Interviewer: The target is 7,8-dihydroneopterin aldolase from a Saprospiraceae bacterium.
Target sequence: MGTIAIEGMQFYAYHGYYKEERKKGNYFVVDVYLDLDFTKAGREDGIQHTVNYEKVYNLCARRMARTRKLLEAVCVELAELVHRKYPEVKKTRVRISKLHPPLAGPSQRFYVEHSLKRKKPKRKDLSF
Starting binder sequence: SEEERQRKIKEILEKAQNLYEEMQKRYKRSQEEGGEGRRYVTQEALDRMQMSYFNLMMAAMAYEDEEDEEEAEEELERMLQNMAEIFFSQ

Backbone model:
């Protein structure tokens, strides 16, 4: 079991609970960590047995373009999308940081982080 | 309808590129000209435009996957509108 990570993906996007936030936009940083078994890709030097990080980046860009009020929603949706597109991924961890958050106290960033673990199918759910 | 959607995406990309290029020109003119500055582009506005253009390009590449074709145009058009708002707010 190994991890593929893309850290520090930067976006200017329009997520926010308040309408003014959604008009002005903000700088966001996305970090994604994918747990999978890439032993075969490593032994065979073959991209078809691993996850292409360029495609993950593009997927993040698409999801970040879809404005939501809550970063929690973006995190959950992105993790679920990754698991739908990459069956080989066992666990996905997504962190989305809003830079320069409008908080009264001193703060550098606000972030939400979500982890999704792929469930094994129950025996009842398997088809013959 | 697939051919039509691909043409629309290409048009969106061209419009986004044109907005970005024009913003760069205005920024460069602002740096060279010693005028009043009422029509100049700030570094912050250029940075937002550059990031937004790059984000749009990356999102467009994601729509090469088949499952999201039907929403691709709407999402890209919204991103283009956001770029236009940056541009015309200067």
């Amino acid at each position: 079991m190994g991890t593929i990570a893309i850290e520090g993906m930067q976006f200017y996007a329009y997520h926010g609970y308040y309408k003014e936030e959604r008009k002005k936009g903000n700088y966001f940083v996305v970090d994604v960590y994918l747990d999978l078994d890439f032993t075969k890709a490593g032994r065979e030097d073959g991209i078809q047995h691993t996850v292409n990080y360029e495609k993950v980046y593009n997927l993040c860009a698409r999801r970040m373009a879809r404005t939501r009020k809550l970063l929690e929603a973006v995190c959950v949706e992105l993790a679920e999308l990754v698991h739908r597109k990459y069956p080989e991924v066992k666990k996905t961890r997504v962190r989305i940081s809003k830079l320069h958050p409008p908080l009264a106290g001193p703060s550098q960033r606000f972030y939400v982080e979500h982890s999704l673990k792929r469930k094994k199918p129950k025996r009842k759910d398997l088809s013959f | 309808s697939e051919e039509e959607r691909q043409r629309k995406i290409k048009e969106i990309l061209e419009k986004a590129q044109n907005l970005y290029e024009e913003m760069q020109k205005r920024y460069k003119r602002s740096q060279e000209e010693g005028g009043e500055g009422r029509r100049y582009v700030t570094q912050e506005a250029l940075d937002r435009m550059q990031m937004s253009y790059f984000n749009l390009m990356m999102a467009a590449m994601a729509y090469e996957d088949e499952e999201d074709e039907e929403e691709a145009e709407e999402e890209l058009e919204r991103m283009l509108q956001n770029m236009a708002e940056i541009f015309f707010s200067q």
Every structure and every binding outcome discussed here comes from computation, not from a measurement. In the first trial, S52E, Y63R and E67D go into the starting binder together. Does this variant show enhanced affinity over the running best, which for now is the start itself?

Designer: No, diminished: the predicted affinity is lower, so the start stays. In the binder's helix 2, S52 only grazes the target's Y12, while Y63 lies against the target's R62. E67, in the loop that follows, forms a salt bridge with the target's K85. With the replacements, the model no longer places these side chains reliably. Y63R sets one positive charge near another, R62, which may contribute, but the three changes can't be separated.

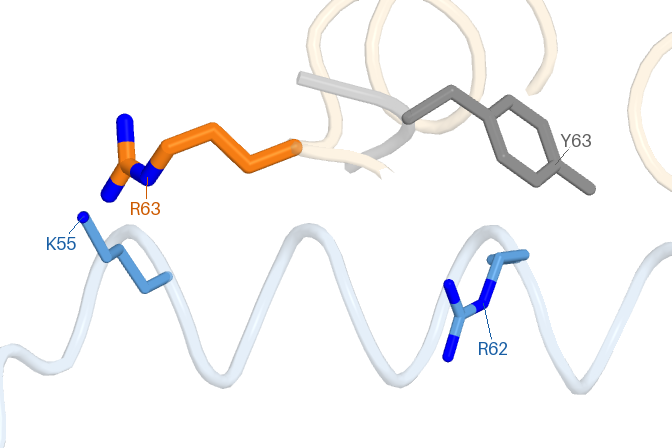
Y63R, with the old side chain in gray, the new one in orange and target residues K55 and R62 in blue; the variant is laid onto the earlier design's pose. These views use one predicted model apiece and draw its polar contacts as dashes; only those that persist from model to model count as bonds in the text.

Interviewer: The next trial pairs E71Q with N82G, both in helix 3. Predict the consequence for target engagement.

Designer: Probably weaker engagement, and the running best is unchanged. In the start, the binder's E71 forms a salt bridge with the target's R66, and N82 rests against the target's Y14. Neither contact can be read with confidence in the variant. Glutamine is close to glutamate in size but has no charge to offer R66, a plausible part of the loss. N82G also strips away a side chain, so the blame remains shared.

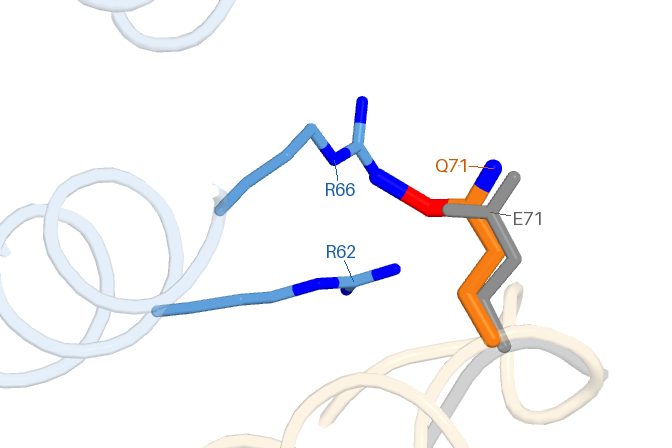
E71Q beside target residues R62 and R66.

Interviewer: Now R48M in helix 2 and E75R in helix 3. Does the pair strengthen or weaken the complex with the target?

Designer: It weakens it, and by a large margin in the predictions, so neither is kept. R48 hydrogen-bonds to the target's Y12 and packs against it. E75 makes only slight contact with the target's R62 and R66. The variant gives no dependable view of either new side chain. Methionine can't replace arginine's charge or its hydrogen bond, which probably matters, though E75R also brings a positive charge towards two arginines.

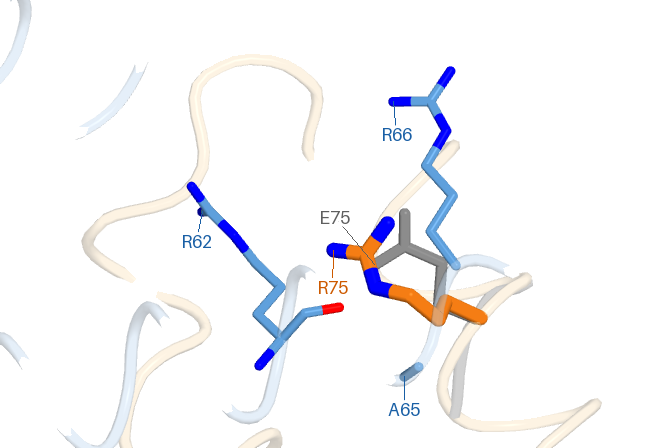
E75R near target residues R62, A65 and R66, with the variant laid onto the earlier design's pose.

Interviewer: The following trial combines S52R and R78Q. Does it make the binder stick better to the target?

Designer: No, it makes predicted binding worse, and the start remains the running best. Both positions are marginal: S52 grazes the target's Y12, and R78, in helix 3, grazes the target's T67. The new side chains have no trustworthy placement, and such slight original contacts don't explain the drop.

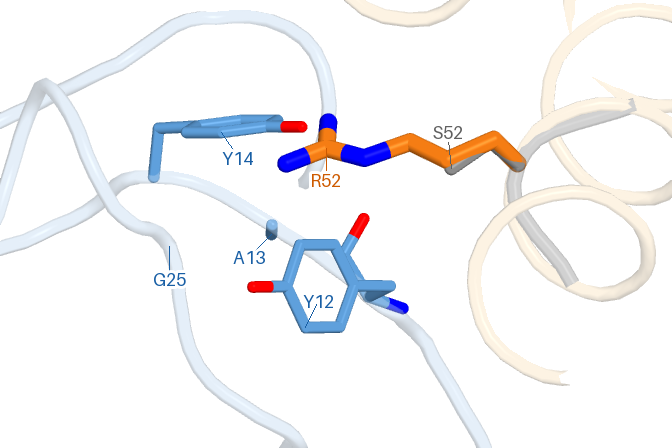
S52R near target residues Y12, A13, Y14 and G25, with the variant laid onto the earlier design's pose.

Interviewer: Next come N55Q and M57K in helix 2, with E66S in the loop after it. Is this variant predicted to bind the target more strongly?

Designer: Yes, it appears to bind more strongly, and all three replacements are carried forward. N55's side chain hydrogen-bonds to the backbone of the target's Q10 and Y12 while packing on F11. Q55 keeps the bond to Y12's backbone, gives up the one to Q10, and packs on both F11 and Y12. Positions 57 and 66 have no lasting target contact before or after. Lysine may simply suit an exposed position better than methionine, but nothing here isolates that effect.

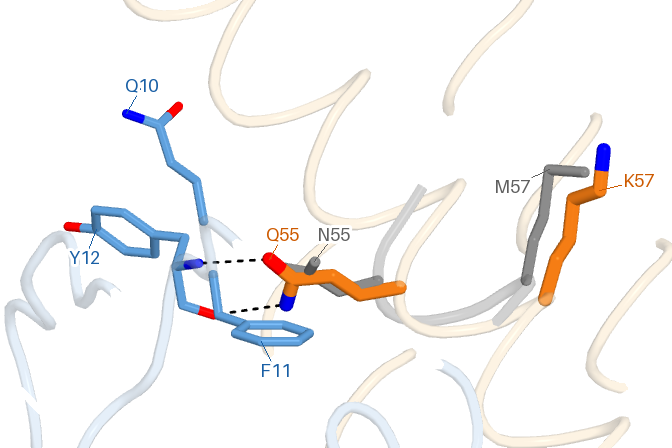
N55Q and M57K, with target residues Q10, F11 and Y12.

Interviewer: On that new running best, the trial is Y63I with E75L. Explain what the pair does to binding.

Designer: It impairs binding severely, according to the predictions, and is dropped. Y63 packs on the target's R62. E75 now packs on the target's R66 and forms a salt bridge with it. The replacements can't be positioned with confidence. Leucine has no charge to pair with R66, a possible cost, but this trial can't say which replacement does the damage.

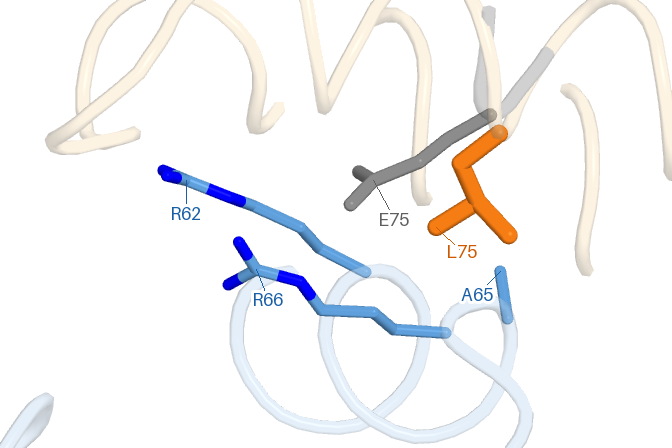
E75L near target residues R62, A65 and R66, with the variant laid onto the earlier design's pose.

Interviewer: A single replacement this time: R48Q. Does it show enhanced affinity over the running best?

Designer: No, greatly diminished in the predictions, so R48 stays. Here the effect belongs to one position. R48 hydrogen-bonds to the target's Y12 and packs along it, whereas the model finds no reliable arrangement for Q48. Glutamine is polar but shorter and uncharged, so polarity alone is probably not enough here.

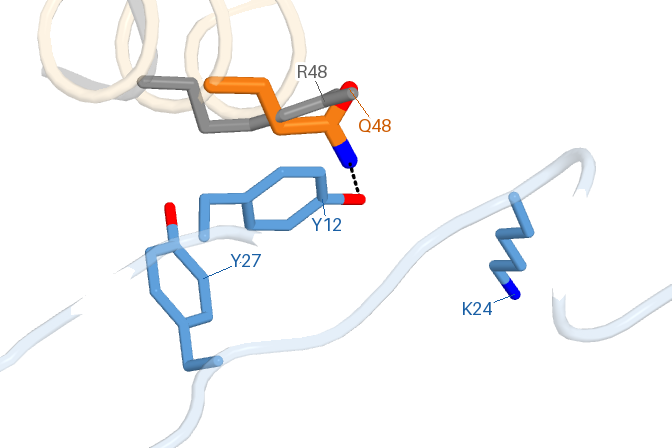
R48Q beside target residues Y12, K24 and Y27.

Interviewer: The next trial joins Q55N, Y63Q and E67A. Predict the consequence for target engagement.

Designer: Probably weaker engagement; the running best keeps Q55, Y63 and E67. Q55 holds the backbone of the target's Y12 and packs on F11 and Y12, Y63 packs on the target's R62, and E67 now only brushes the target's K85. The new contacts are too uncertain to read. E67A removes a negative charge near a lysine, which may hurt, but the trial doesn't isolate it or condemn asparagine at 55.

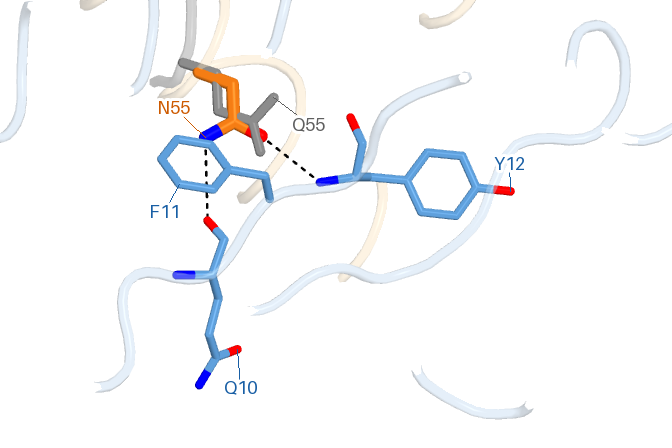
Q55N with target residues Q10, F11 and Y12.

Interviewer: Now M61K in helix 2, with E71W and E75P in helix 3. Does the trio strengthen or weaken the complex?

Designer: It weakens it heavily in the predictions, and nothing is carried forward. M61 barely meets the target's N58, but E71 and E75 both form salt bridges with the target's R66. None of the three new side chains settles into a believable position. Proline tends to disrupt a helix, so E75P may disturb more than its own contact, though the other two replacements could also contribute.

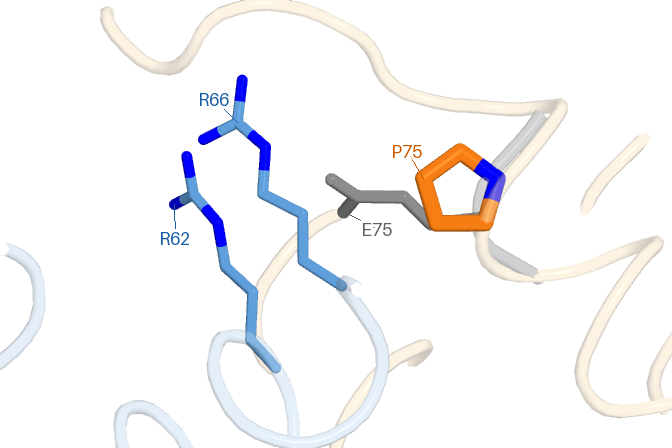
E75P beside target residues R62 and R66, with the variant laid onto the earlier design's pose.

Interviewer: The next trial is D65E, at the end of helix 2, with E75L. Does it make the binder stick better to the target?

Designer: No, predicted binding is much worse, and both original residues stay. D65 forms a salt bridge with the target's K85, and E75 pairs with the target's R66. Neither replacement has a clear modelled placement. Glutamate keeps aspartate's charge, so charge alone doesn't explain a problem at 65, and the contacts can't divide the loss between the two positions.

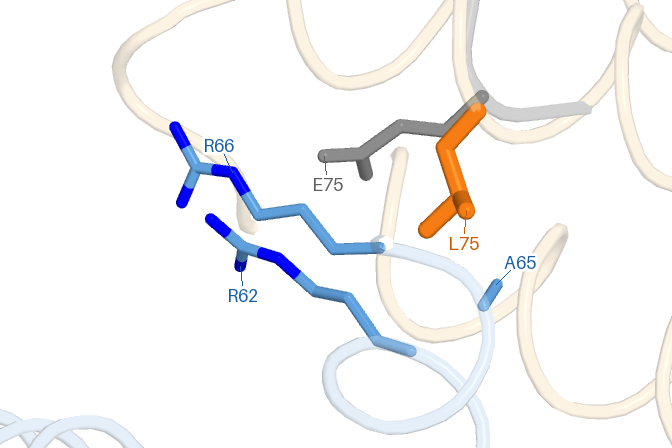
E75L near target residues R62, A65 and R66, with the variant laid onto the earlier design's pose.

Interviewer: Helix 2 again: M51L together with Q55N. Is this variant predicted to bind more strongly?

Designer: Yes, it appears to bind more strongly, and both replacements join the running best. L51 keeps all of M51's packing, on the target's Q10, F11, Y12 and Y27. N55 restores the hydrogen bonds to the backbone of Q10 and Y12 and still packs on F11. Elsewhere, the binder's A59 and D68 lose contacts with the target's R62, including D68's salt bridge. Leucine is nonpolar like methionine, which fits the preserved packing, but the gain belongs to the pair.

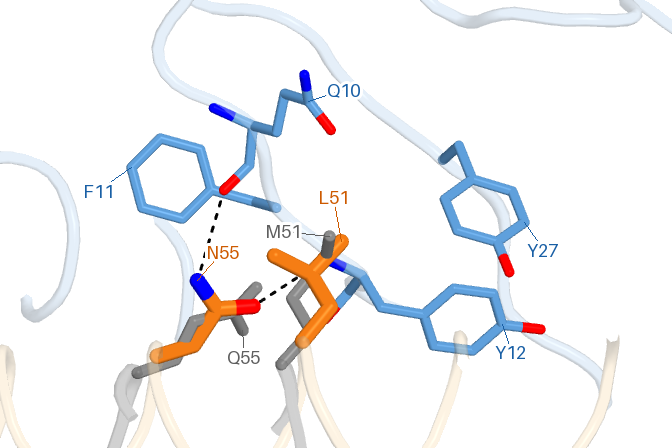
M51L and Q55N, with target residues Q10, F11, Y12 and Y27.

Interviewer: The same two positions change again: L51I and N55L. Explain what they do to binding.

Designer: They impair it strongly in the predictions, so L51 and N55 remain. The earlier packing and backbone hydrogen bonds can no longer be confirmed. Leucine's side chain can't hydrogen-bond to the backbone of the target's Q10 and Y12, a likely handicap at 55. How much L51I adds is unknown.

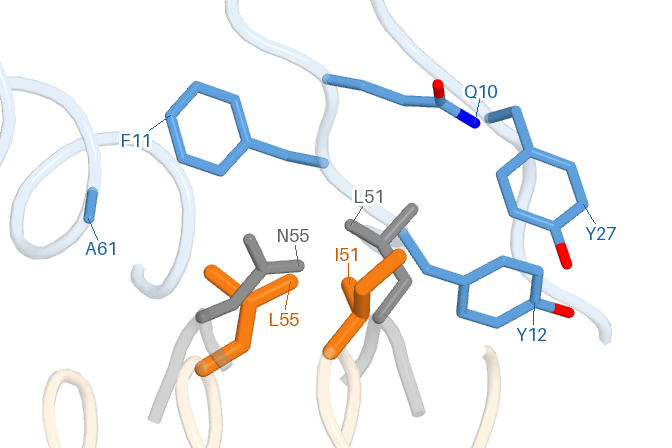
L51I and N55L, with target residues Q10, F11, Y12, Y27 and A61.

Interviewer: One replacement, M58G, in the middle of helix 2. Does it show enhanced affinity over the running best?

Designer: Yes, enhanced in the predictions, and G58 is carried forward. The binder's M58 touches the target's N58 and A61 only lightly. G58 does the same and also grazes Y57, while the binder's N55 gains a hydrogen bond to Y57. Removing a bulky side chain may leave room for that closer fit. As the only change, M58G can be credited with the gain.

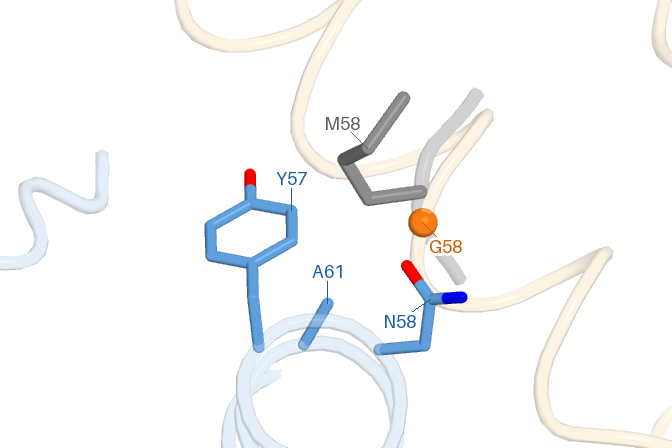
M58G with target residues Y57, N58 and A61.

Interviewer: Next, A59M and A62T in helix 2 with R78K in helix 3. Predict the consequence for target engagement.

Designer: Probably much weaker engagement, so the running best is unchanged. Yet the modelled contacts look healthy. M59 packs on the target's A61 and adds R62, T62 keeps A62's packing on N58 and R62, and the binder's S66 gains a hydrogen bond to R62. Only R78's faint touch on A65 disappears. These contacts don't explain the large drop.

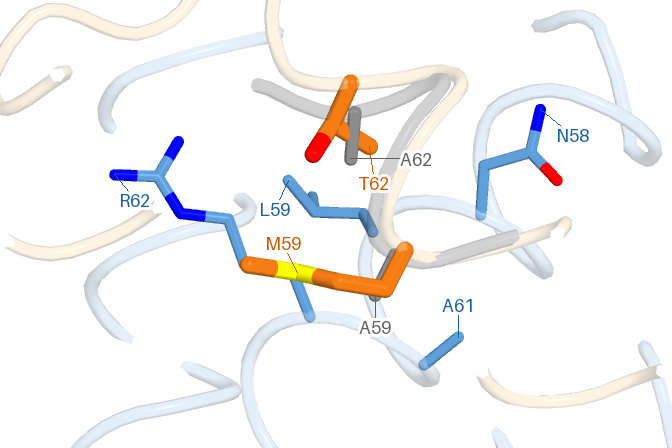
A59M and A62T, with target residues N58, L59, A61 and R62.

Interviewer: Now E44A and L51S in helix 2, plus E75N in helix 3. Does the set strengthen or weaken the complex?

Designer: It weakens it, again by a large predicted margin, and all three are dropped. E44 lightly touches the target's Y27, L51 packs on Q10, F11, Y12 and Y27, and E75 forms its salt bridge with R66. The replacements have no dependable contacts. Serine is small and polar, so it probably covers that partly aromatic patch poorly, though the other changes may share the blame.

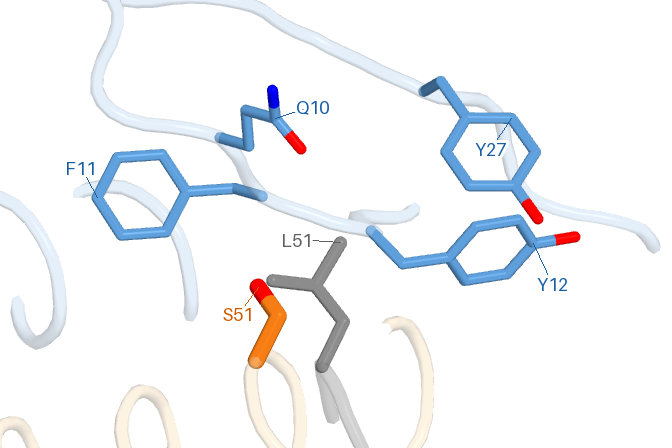
L51S with target residues Q10, F11, Y12 and Y27.

Interviewer: The next trial pairs Y63V with E75L. Does it make the binder stick better to the target?

Designer: Yes, predicted binding improves, and both replacements are kept. V63 loses Y63's packing on the target's R62. L75 gives up the salt bridge with R66 but packs on both A65 and R66. Around them, D65's backbone gains a hydrogen bond to K85, and S66 packs on R62. Leucine's nonpolar side chain plausibly suits A65. Still, E75L also appears in two trials with far worse predictions, with other partners and on an earlier running best, so its value seems to depend on context.

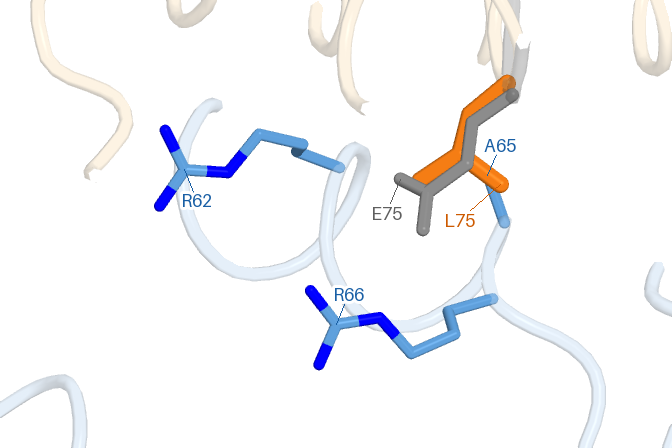
E75L with target residues R62, A65 and R66.

Interviewer: That is the last trial. Which design is best overall?

Designer: The one just reached. It is predicted to bind far better than the start and carries M51L, M57K, M58G, Y63V, E66S and E75L; position 55 is asparagine again.
Final binder sequence: SEEERQRKIKEILEKAQNLYEEMQKRYKRSQEEGGEGRRYVTQEALDRMQLSYFNLKGAAMAVEDSEDEEEAEELLERMLQNMAEIFFSQ

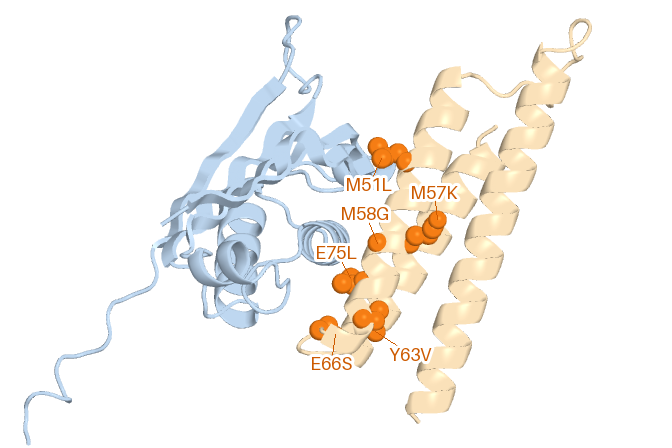
The whole final complex, with the target in pale blue, the binder in pale orange and the side chains that differ from the start as orange spheres.

Interviewer: What, then, does this target want from a binder?

Designer: The predictions favor a helix 2 that grips the strand around the target's Q10, F11 and Y12. Position 48 wants arginine for Y12; R48Q alone is costly. Position 51 wants a nonpolar side chain, with leucine or methionine serving well, while isoleucine and serine appear only in losing combinations. Position 55 wants a side chain that can hydrogen-bond to the strand's backbone, as asparagine and glutamine do. Glycine at 58 is the clearest single gain.

Alanine at 59 and 62 is the safer choice, since the trial enlarging both fares badly, though R78K changes there too.

Facing the target's basic residues, keep acids at 67 and 71: E67 pairs with R84 in the final model, and E71 with R66. D65 is also worth keeping, though its final contact with K85 comes from its backbone. Avoid adding positive charge near R62 and R66; both trials that do so lose, albeit with other changes. Position 75 is subtler: leucine works beside V63 in the final setting, but isn't a safe replacement everywhere. Y63's contact with R62 seems dispensable in that same setting.

At the far end, M79 packs on A65 and N82 on Y14. M79 is never varied, and N82G is tried only alongside E71Q, so keeping both is the cautious choice, not a proven rule.